# Fitting a minibinder to an F-box/LRR-repeat protein

The site on this F-box/LRR-repeat protein 3-like target, from Pentapetalae, poses a problem of mixed chemistry. Its largely helical surface carries methionine, leucine and aromatic side chains alongside charged and polar ones. A binder has to cover the greasy groups without burying polar atoms that lack a partner.

Target sequence: MEALSNGCKKLRKLNLSYCNEVSDRGLGYIGRLEELSDLEMRALHKITGVGLEAVAVGCKRLADLDMKHCEKVGDSGFWALAYYSKNLRQINLSYCGISDMALCMVMGNLSRLQEAKLVHLSNCTVEGVELALRACCVRIKKVKLFAPLRFMLSSEILEILHARGCIIRWD

Starting binder, 82 residues: MSSEDLAVVNGGVKLFDSAEDAKEFHEIYEEVKKSGIKEKKEFKDELVKRTIEKFPDLGKAKIKLLKAMAKVGASKAMKELN

Co-folded model of the target and the binder:
Amino acid sequence: MEALSNGCKKLRKLNLSYCNEVSDRGLGYIGRLEELSDLEMRALHKITGVGLEAVAVGCKRLADLDMKHCEKVGDSGFWALAYYSKNLRQINLSYCGISDMALCMVMGNLSRLQEAKLVHLSNCTVEGVELALRACCVRIKKVKLFAPLRFMLSSEILEILHARGCIIRWD
Amino acid sequence: MSSEDLAVVNGGVKLFDSAEDAKEFHEIYEEVKKSGIKEKKEFKDELVKRTIEKFPDLGKAKIKLLKAMAKVGASKAMKELN
């Protein structure tokens, strides 16, 4: 990780998915990639909010983040995304342990966010997902939602999203 | 969630201006979880109270958003105690 971060500062796209040995220290070096715009980091089981914070603070141009199945990332990492990763346009948080309140901040604060995948958020409630959708409904263009929520979310929020042209996928 | 709460959030009001402030709010939430409060309304009210004490300059729109988020946080905390 260190040699990559020193030698490839122009790197725009990186895929670390399923690299089981990647740690928070490894993500610390990734945070030095100032030009990084696309990061895929699925199923990194060793990382926590510390590593995600380093990425959020350092990768100022990050536009696409896929962290599906990063279940050990705590809310401090998601707070950092909400306030530092202001260029995010697409995010995949599916199968992560984000809390209701952190989800609301991510969805509400990322004013450029256009697409979000939010399948199977084990630490969220239907009420929290609904609040998060309301926090972003004026701008979000596409969401993938956990299929059981289809009949649990209010008809009002679904109508608002449809009226604004938001594409809803159920998985 | 009440329609009043939903109307406030639909405006997209940002509750905290910095990551540092959001971290402080999270610390308050964790402290309230440890306080022994077992009723949702009491939990929500205590979380809102401590947050306003910490951030006394919150405007009315931000206070409404805070109440909506605290209600969701209280519901989650009560489920964790069960």

All structures and binding effects described here come from a predictive model, not from laboratory experiments. Each mutant is made from the baseline, the best design so far, and compared with it. Target residues are labelled as such; all others belong to the binder.

## Y29→F

Y29, in helix 2, rests against target M101. According to the prediction, Y29→F makes the binder about as good at holding the target as before. F29 keeps that contact, suggesting that the ring matters more than the hydroxyl, while binder M1 loses target E127. The baseline stays.

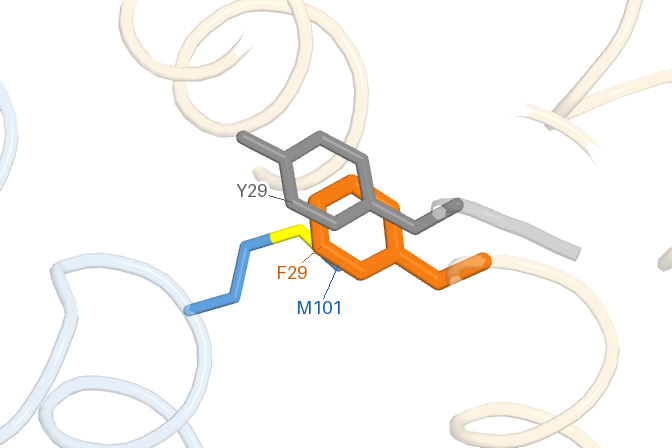
Y29→F beside target M101, with the old side chain gray, the new one orange and the target blue. Here and below, any dashes link polar atoms that lie close in one sampled model; the text goes by what most predictions agree on, which may be fewer bonds.

## N10→I, K14→L and S18→N

N10 in helix 1 grazes target R134, C137 and I160. In the following loop, K14 leans on target N109 and S18 brushes target Y83. With these mutations, predicted binding is much poorer, and they are dropped. The model finds no reliable placement for the mutant. Greasy replacements at 10 and 14 may suit their polar neighbours badly, but neither is tested alone.

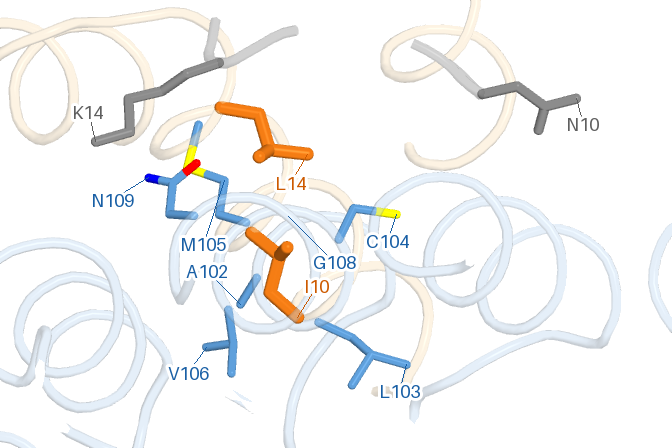
N10→I and K14→L, overlaid on the earlier design's pose, near target M105, G108 and N109.

## V9→I, N10→A and K76→S

V9 lies against target L131 and R134, N10 skims target R134, C137 and I160, and K76 in helix 4 hydrogen-bonds to the backbone of target N123. The computed result is a gain in binding, and this mutant becomes the baseline.

I9 retains target R134, A10 lightly meets target C137, V138 and I160, and S76 brushes target S99 and D100. Binder M1 loses target E127, and F16 loses target M105. These contacts do not explain the gain.

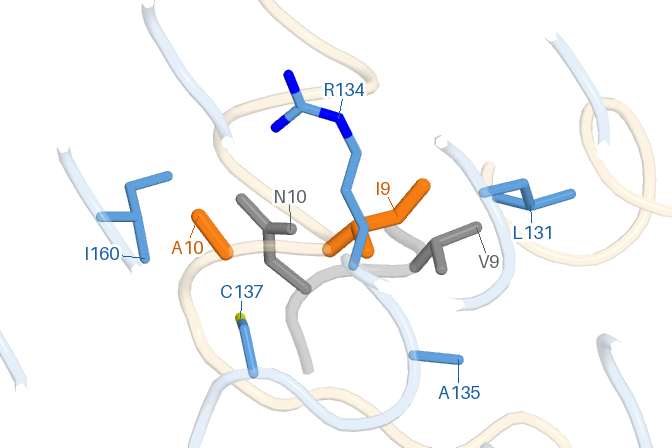
V9→I and N10→A with target L131, R134, A135, C137 and I160.

## K23→H, Y29→Q and A70→V

In helix 2, K23 lies against target Y83 and Y29 against target M101. A70 in helix 4 has no persistent target partner. The prediction is that these mutations make the binder far worse at holding the target, so the baseline stays.

H23 only grazes target W79, Q29 still meets target M101, and V70 brushes it. I9 gains target A135, but A68 loses target L131. A polar amide may cover methionine less well than a ring does, though any of the mutations could be responsible.

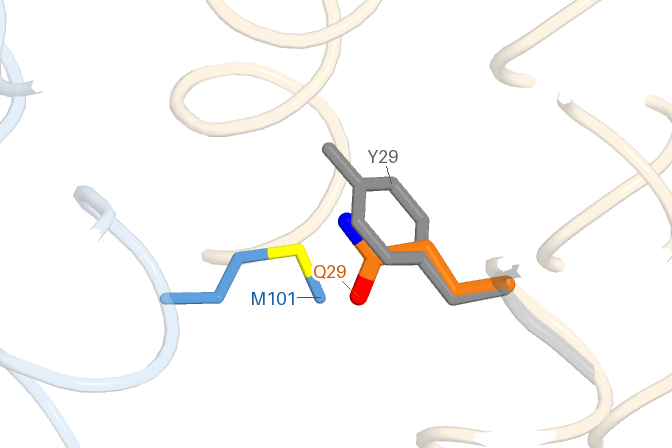
Y29→Q beside target M101, with the old binder overlaid on the new pose.

## K79→Y

K79, in helix 4, makes glancing contact with target S122 and N123. If K79→Y is made, binding is expected to be comparable. Y79 finds no lasting partner, so the lysine's light contacts probably contribute little. The baseline is unchanged.

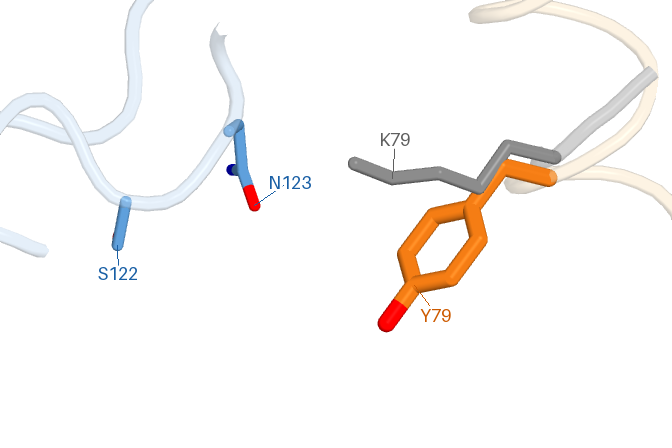
K79→Y near target S122 and N123.

## K23→M, M69→I and V72→N

K23 meets target Y83. In helix 4, M69 nestles against target M101 and M105, and V72 against target D100, E127, G128 and L131. The modelled result is a large loss in binding, and the mutant is set aside. No dependable complex emerges. Shortening M69 and making V72 polar could both disturb the nonpolar contacts, but their effects cannot be separated.

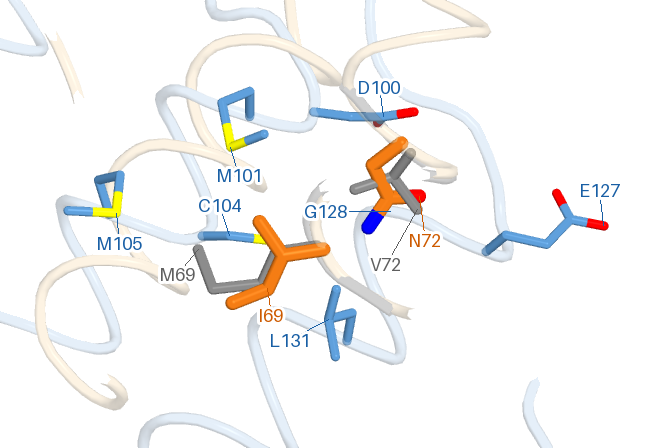
V72→N and M69→I, overlaid on the earlier design's pose, near target D100, M101, M105 and L131.

## K23→I

K23 rests against the ring of target Y83. According to the prediction, K23→I leaves the binder's hold on the target about the same. I23 keeps the contact, which suggests that lysine contributes through its carbon chain and that its charge is dispensable. The baseline keeps K23.

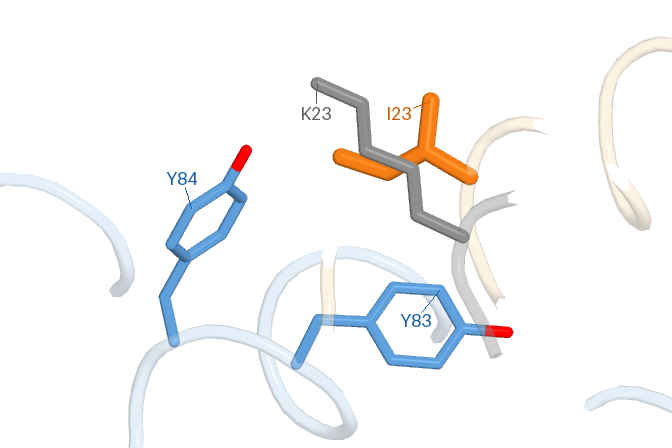
K23→I beside target Y83 and Y84.

## G12→Y, K23→W and F25→M

Loop residue G12 skims target V138, K23 meets target Y83, and F25 in helix 2 sits against target W79 and M101. With these mutations, predicted binding is far poorer, and none is kept. The model cannot place the mutant with confidence. The bulky new rings may crowd the interface, or the ring of F25 may be missed.

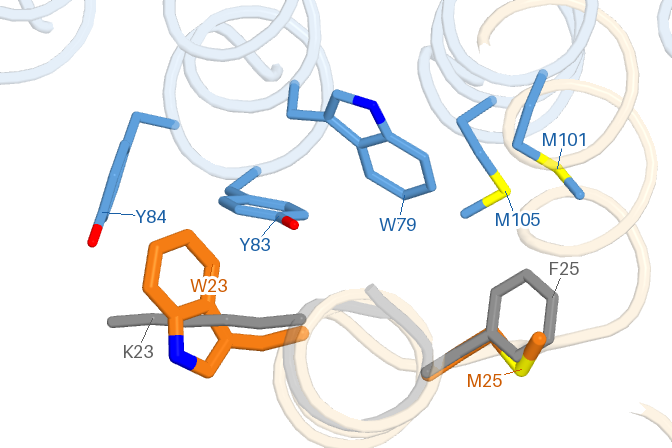
K23→W and F25→M, overlaid on the earlier design's pose, near target W79, Y83, M101 and M105.

## L47→P

L47, in helix 3, just reaches target M101. The computed result for L47→P is a loss in binding, so leucine stays. P47 has no regular target contact, although F16 gains target M105 and M69 gains target C104. Proline cannot donate a backbone hydrogen bond, so a disturbed helix is a plausible cause.

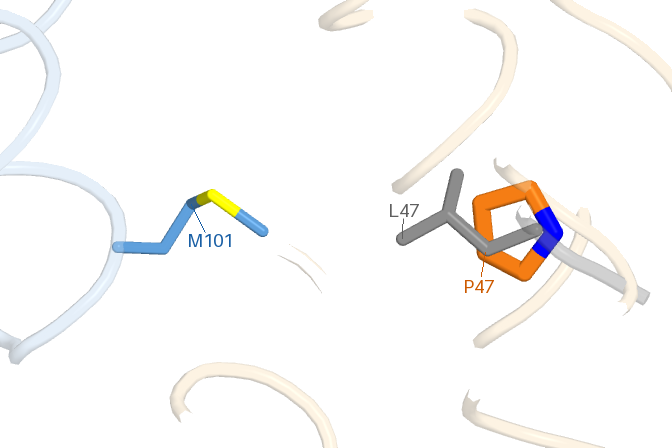
L47→P near target M101.

## A22→D

A22, in helix 2, lightly touches target W79, Y83, M105 and N109. According to the prediction, A22→D makes the binder better at holding the target, and it joins the baseline.

D22 fits against target Y83 and M105 and hydrogen-bonds to target N109. The larger side chain probably fills space that alanine leaves open, while its carboxylate finds an amide partner at the edge of the greasy patch.

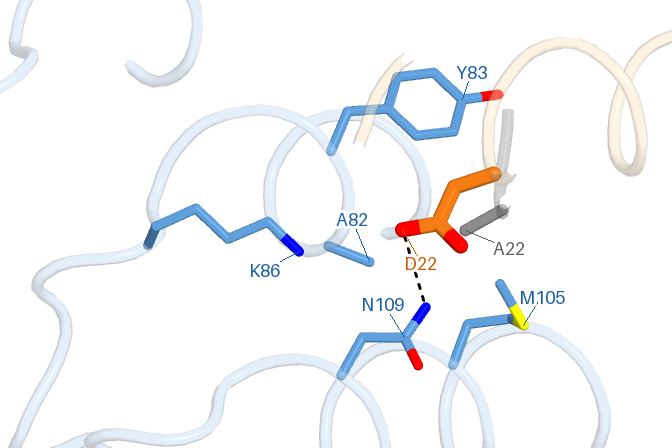
A22→D among target A82, Y83, K86, M105 and N109.

## F25→L, H26→L and M69→Y

F25 covers target W79, M101 and M105. H26 lies against target W79 and Y83, hydrogen-bonding to the latter, and M69 meets target M101 and M105. If these mutations are made, binding is expected to be much poorer, so the baseline stands.

L25 keeps only target W79, L26 meets target D75, S76 and W79 without a hydrogen bond, and Y69 spreads over target M101, C104, M105 and L131. I9, K14 and A19 gain target A135, N109 and Y84 respectively. However, K23 loses target Y83, and D22 loses target M105 and its bond to target N109. The added contacts apparently cannot offset the losses along helix 2.

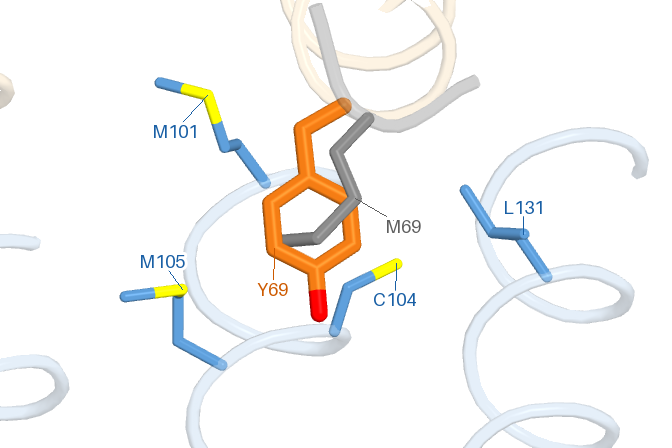
M69→Y with target M101, C104, M105 and L131.

## I9→L, A70→S and V72→I

I9 now contacts target L131 and R134, A70 grazes target M101, and V72 sits against target D100, G128 and L131. The modelled result is a loss in binding, and the mutant is discarded.

L9 keeps target R134, S70 still grazes target M101, and I72 meets target D100, E127 and G128. Both L9 and I72 give up target L131, so poorer coverage of that leucine may be the cost.

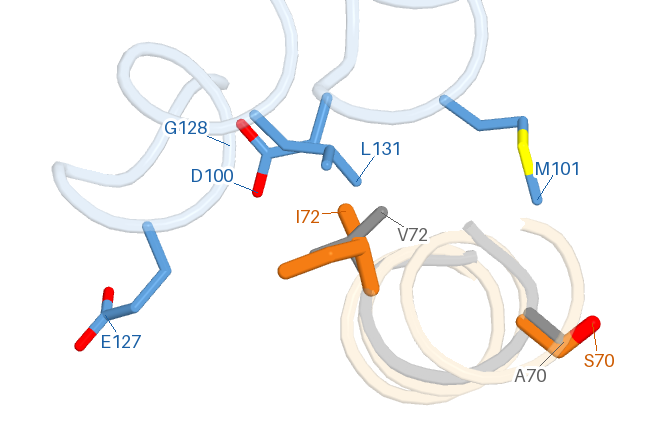
V72→I and A70→S near target D100, M101, E127, G128 and L131.

## A10→N, E24→K and K41→E

A10 brushes target R134, C137, V138 and I160. E24 in helix 2 and K41 in helix 3 have no consistent target contacts. According to the prediction, these mutations make the binder far better at holding the target, and all enter the baseline.

N10, the starting residue restored, now hydrogen-bonds to target R134 and fits against both it and target C137. K14 regains target N109, while K24 and E41 still have no regular partners. The new bond is an appealing explanation, but the charge swaps may act indirectly. Asparagine only grazed these residues in the starting design, so its value probably depends on context.

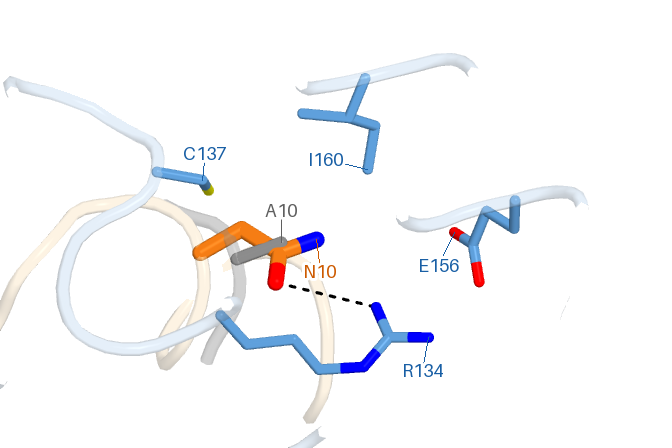
A10→N with target R134, C137, E156 and I160.

## G12→W, K14→G and G73→I

G12 skims target A135, V138 and R139. K14 leans on target N109, close to the like charge of target K86, and G73 in helix 4 grazes target M101. With these mutations, predicted binding is much poorer, and they are dropped. No trustworthy arrangement is found. Large side chains may not fit where the glycines sit, and removing a possible repulsion at 14 does not rescue the combination.

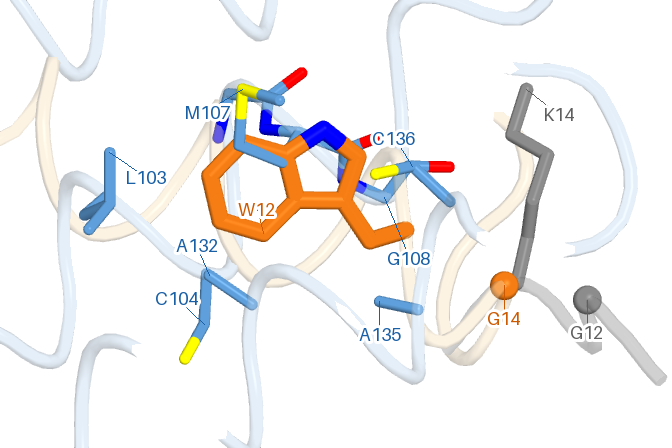
G12→W and K14→G, overlaid on the earlier design's pose, near target C104, G108, A132 and A135.

## L6→V, A68→F and K79→R

L6 in helix 1 lies along target R134, A68 meets target L131, and K79 brushes target T125. The computed result is a large loss in binding, so the baseline stays.

V6 leaves target R134 and merely grazes target E156. F68 keeps target L131, R79 hydrogen-bonds to the backbone of target N123, and V72 loses target E127. Valine may be too short, or phenylalanine too bulky, for the new bond to compensate.

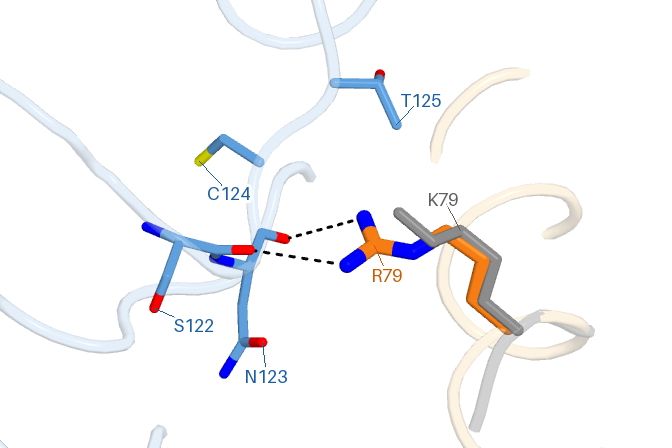
K79→R near target S122, N123, C124 and T125.

## A70→N

A70 makes only slight contact with target M101. According to the prediction, A70→N makes the binder far worse at holding the target, and alanine stays. The model settles on no reliable complex. Valine and serine here also appeared in poorer mutants, so this position may have room only for a small nonpolar group.

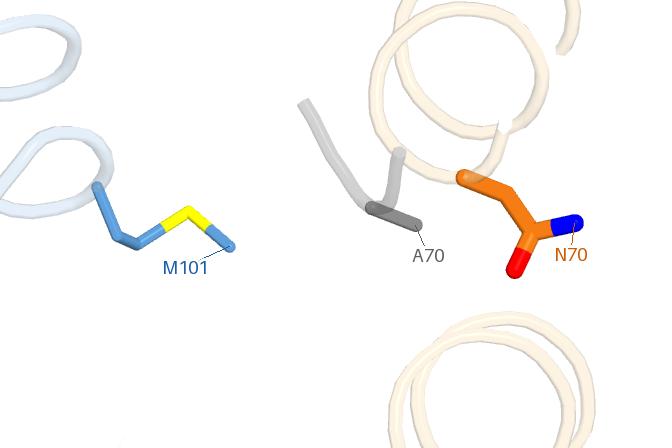
A70→N, overlaid on the earlier design's pose, beside target M101.

## L6→M, A19→K and M69→I

L6 contacts target R134, A19 in helix 2 contacts target Y83, and M69 spans target M101, C104 and M105. If these mutations are made, binding is expected to be much poorer, and none is kept.

M6 retains target R134 and K19 reaches target Y83 and Y84, but I69 keeps only target M101, and D22 loses target M105. Exposing that methionine is a plausible cause, though M69→I is never tested alone.

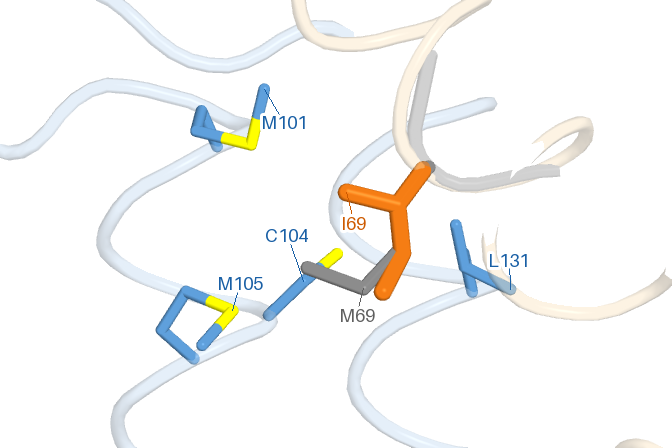
M69→I with target M101, C104, M105 and L131.

## What this target wants

The best design carries V9→I, A22→D, E24→K, K41→E and K76→S. It is predicted to bind far better than the start, and its interface is modelled with confidence.

Final binder: MSSEDLAVINGGVKLFDSAEDDKKFHEIYEEVKKSGIKEKEEFKDELVKRTIEKFPDLGKAKIKLLKAMAKVGASSAMKELN

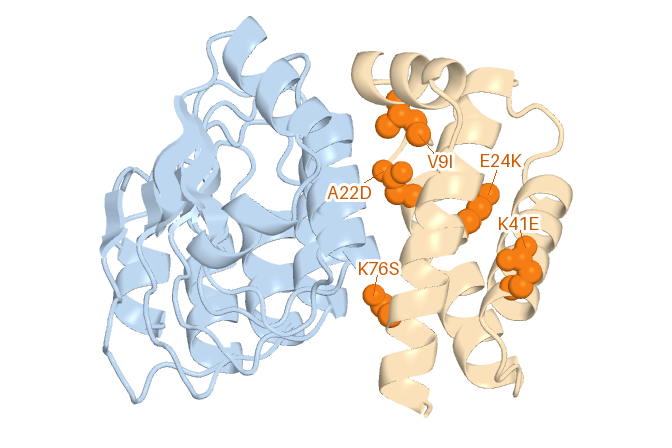
The final complex, with the target pale blue, the binder pale orange and side chains that differ from the start as orange spheres.

The predictions favor nonpolar cover for target W79, M101, C104 and M105, supplied by F25, the long, flexible M69 and a tyrosine or phenylalanine at 29. I9, A68 and V72 cover target L131, and L6 lies along target R134. Target Y83 is met by A19 and the carbon chain of lysine or isoleucine at 23.

Around this core, they favor polar side chains with partners: D22 with target N109, N10 with target R134, H26 with target W79 and Y83, and S76 with target D100. Only D22 has its predicted benefit isolated by a single mutation.

The predictions argue most directly against proline at 47 and asparagine at 70. Combined mutants also caution against bulk at G12, G73 and A68, and against replacing F25, H26, M69 or V72. Overall, they favor keeping the nonpolar fit intact and adding hydrogen bonds at its edges.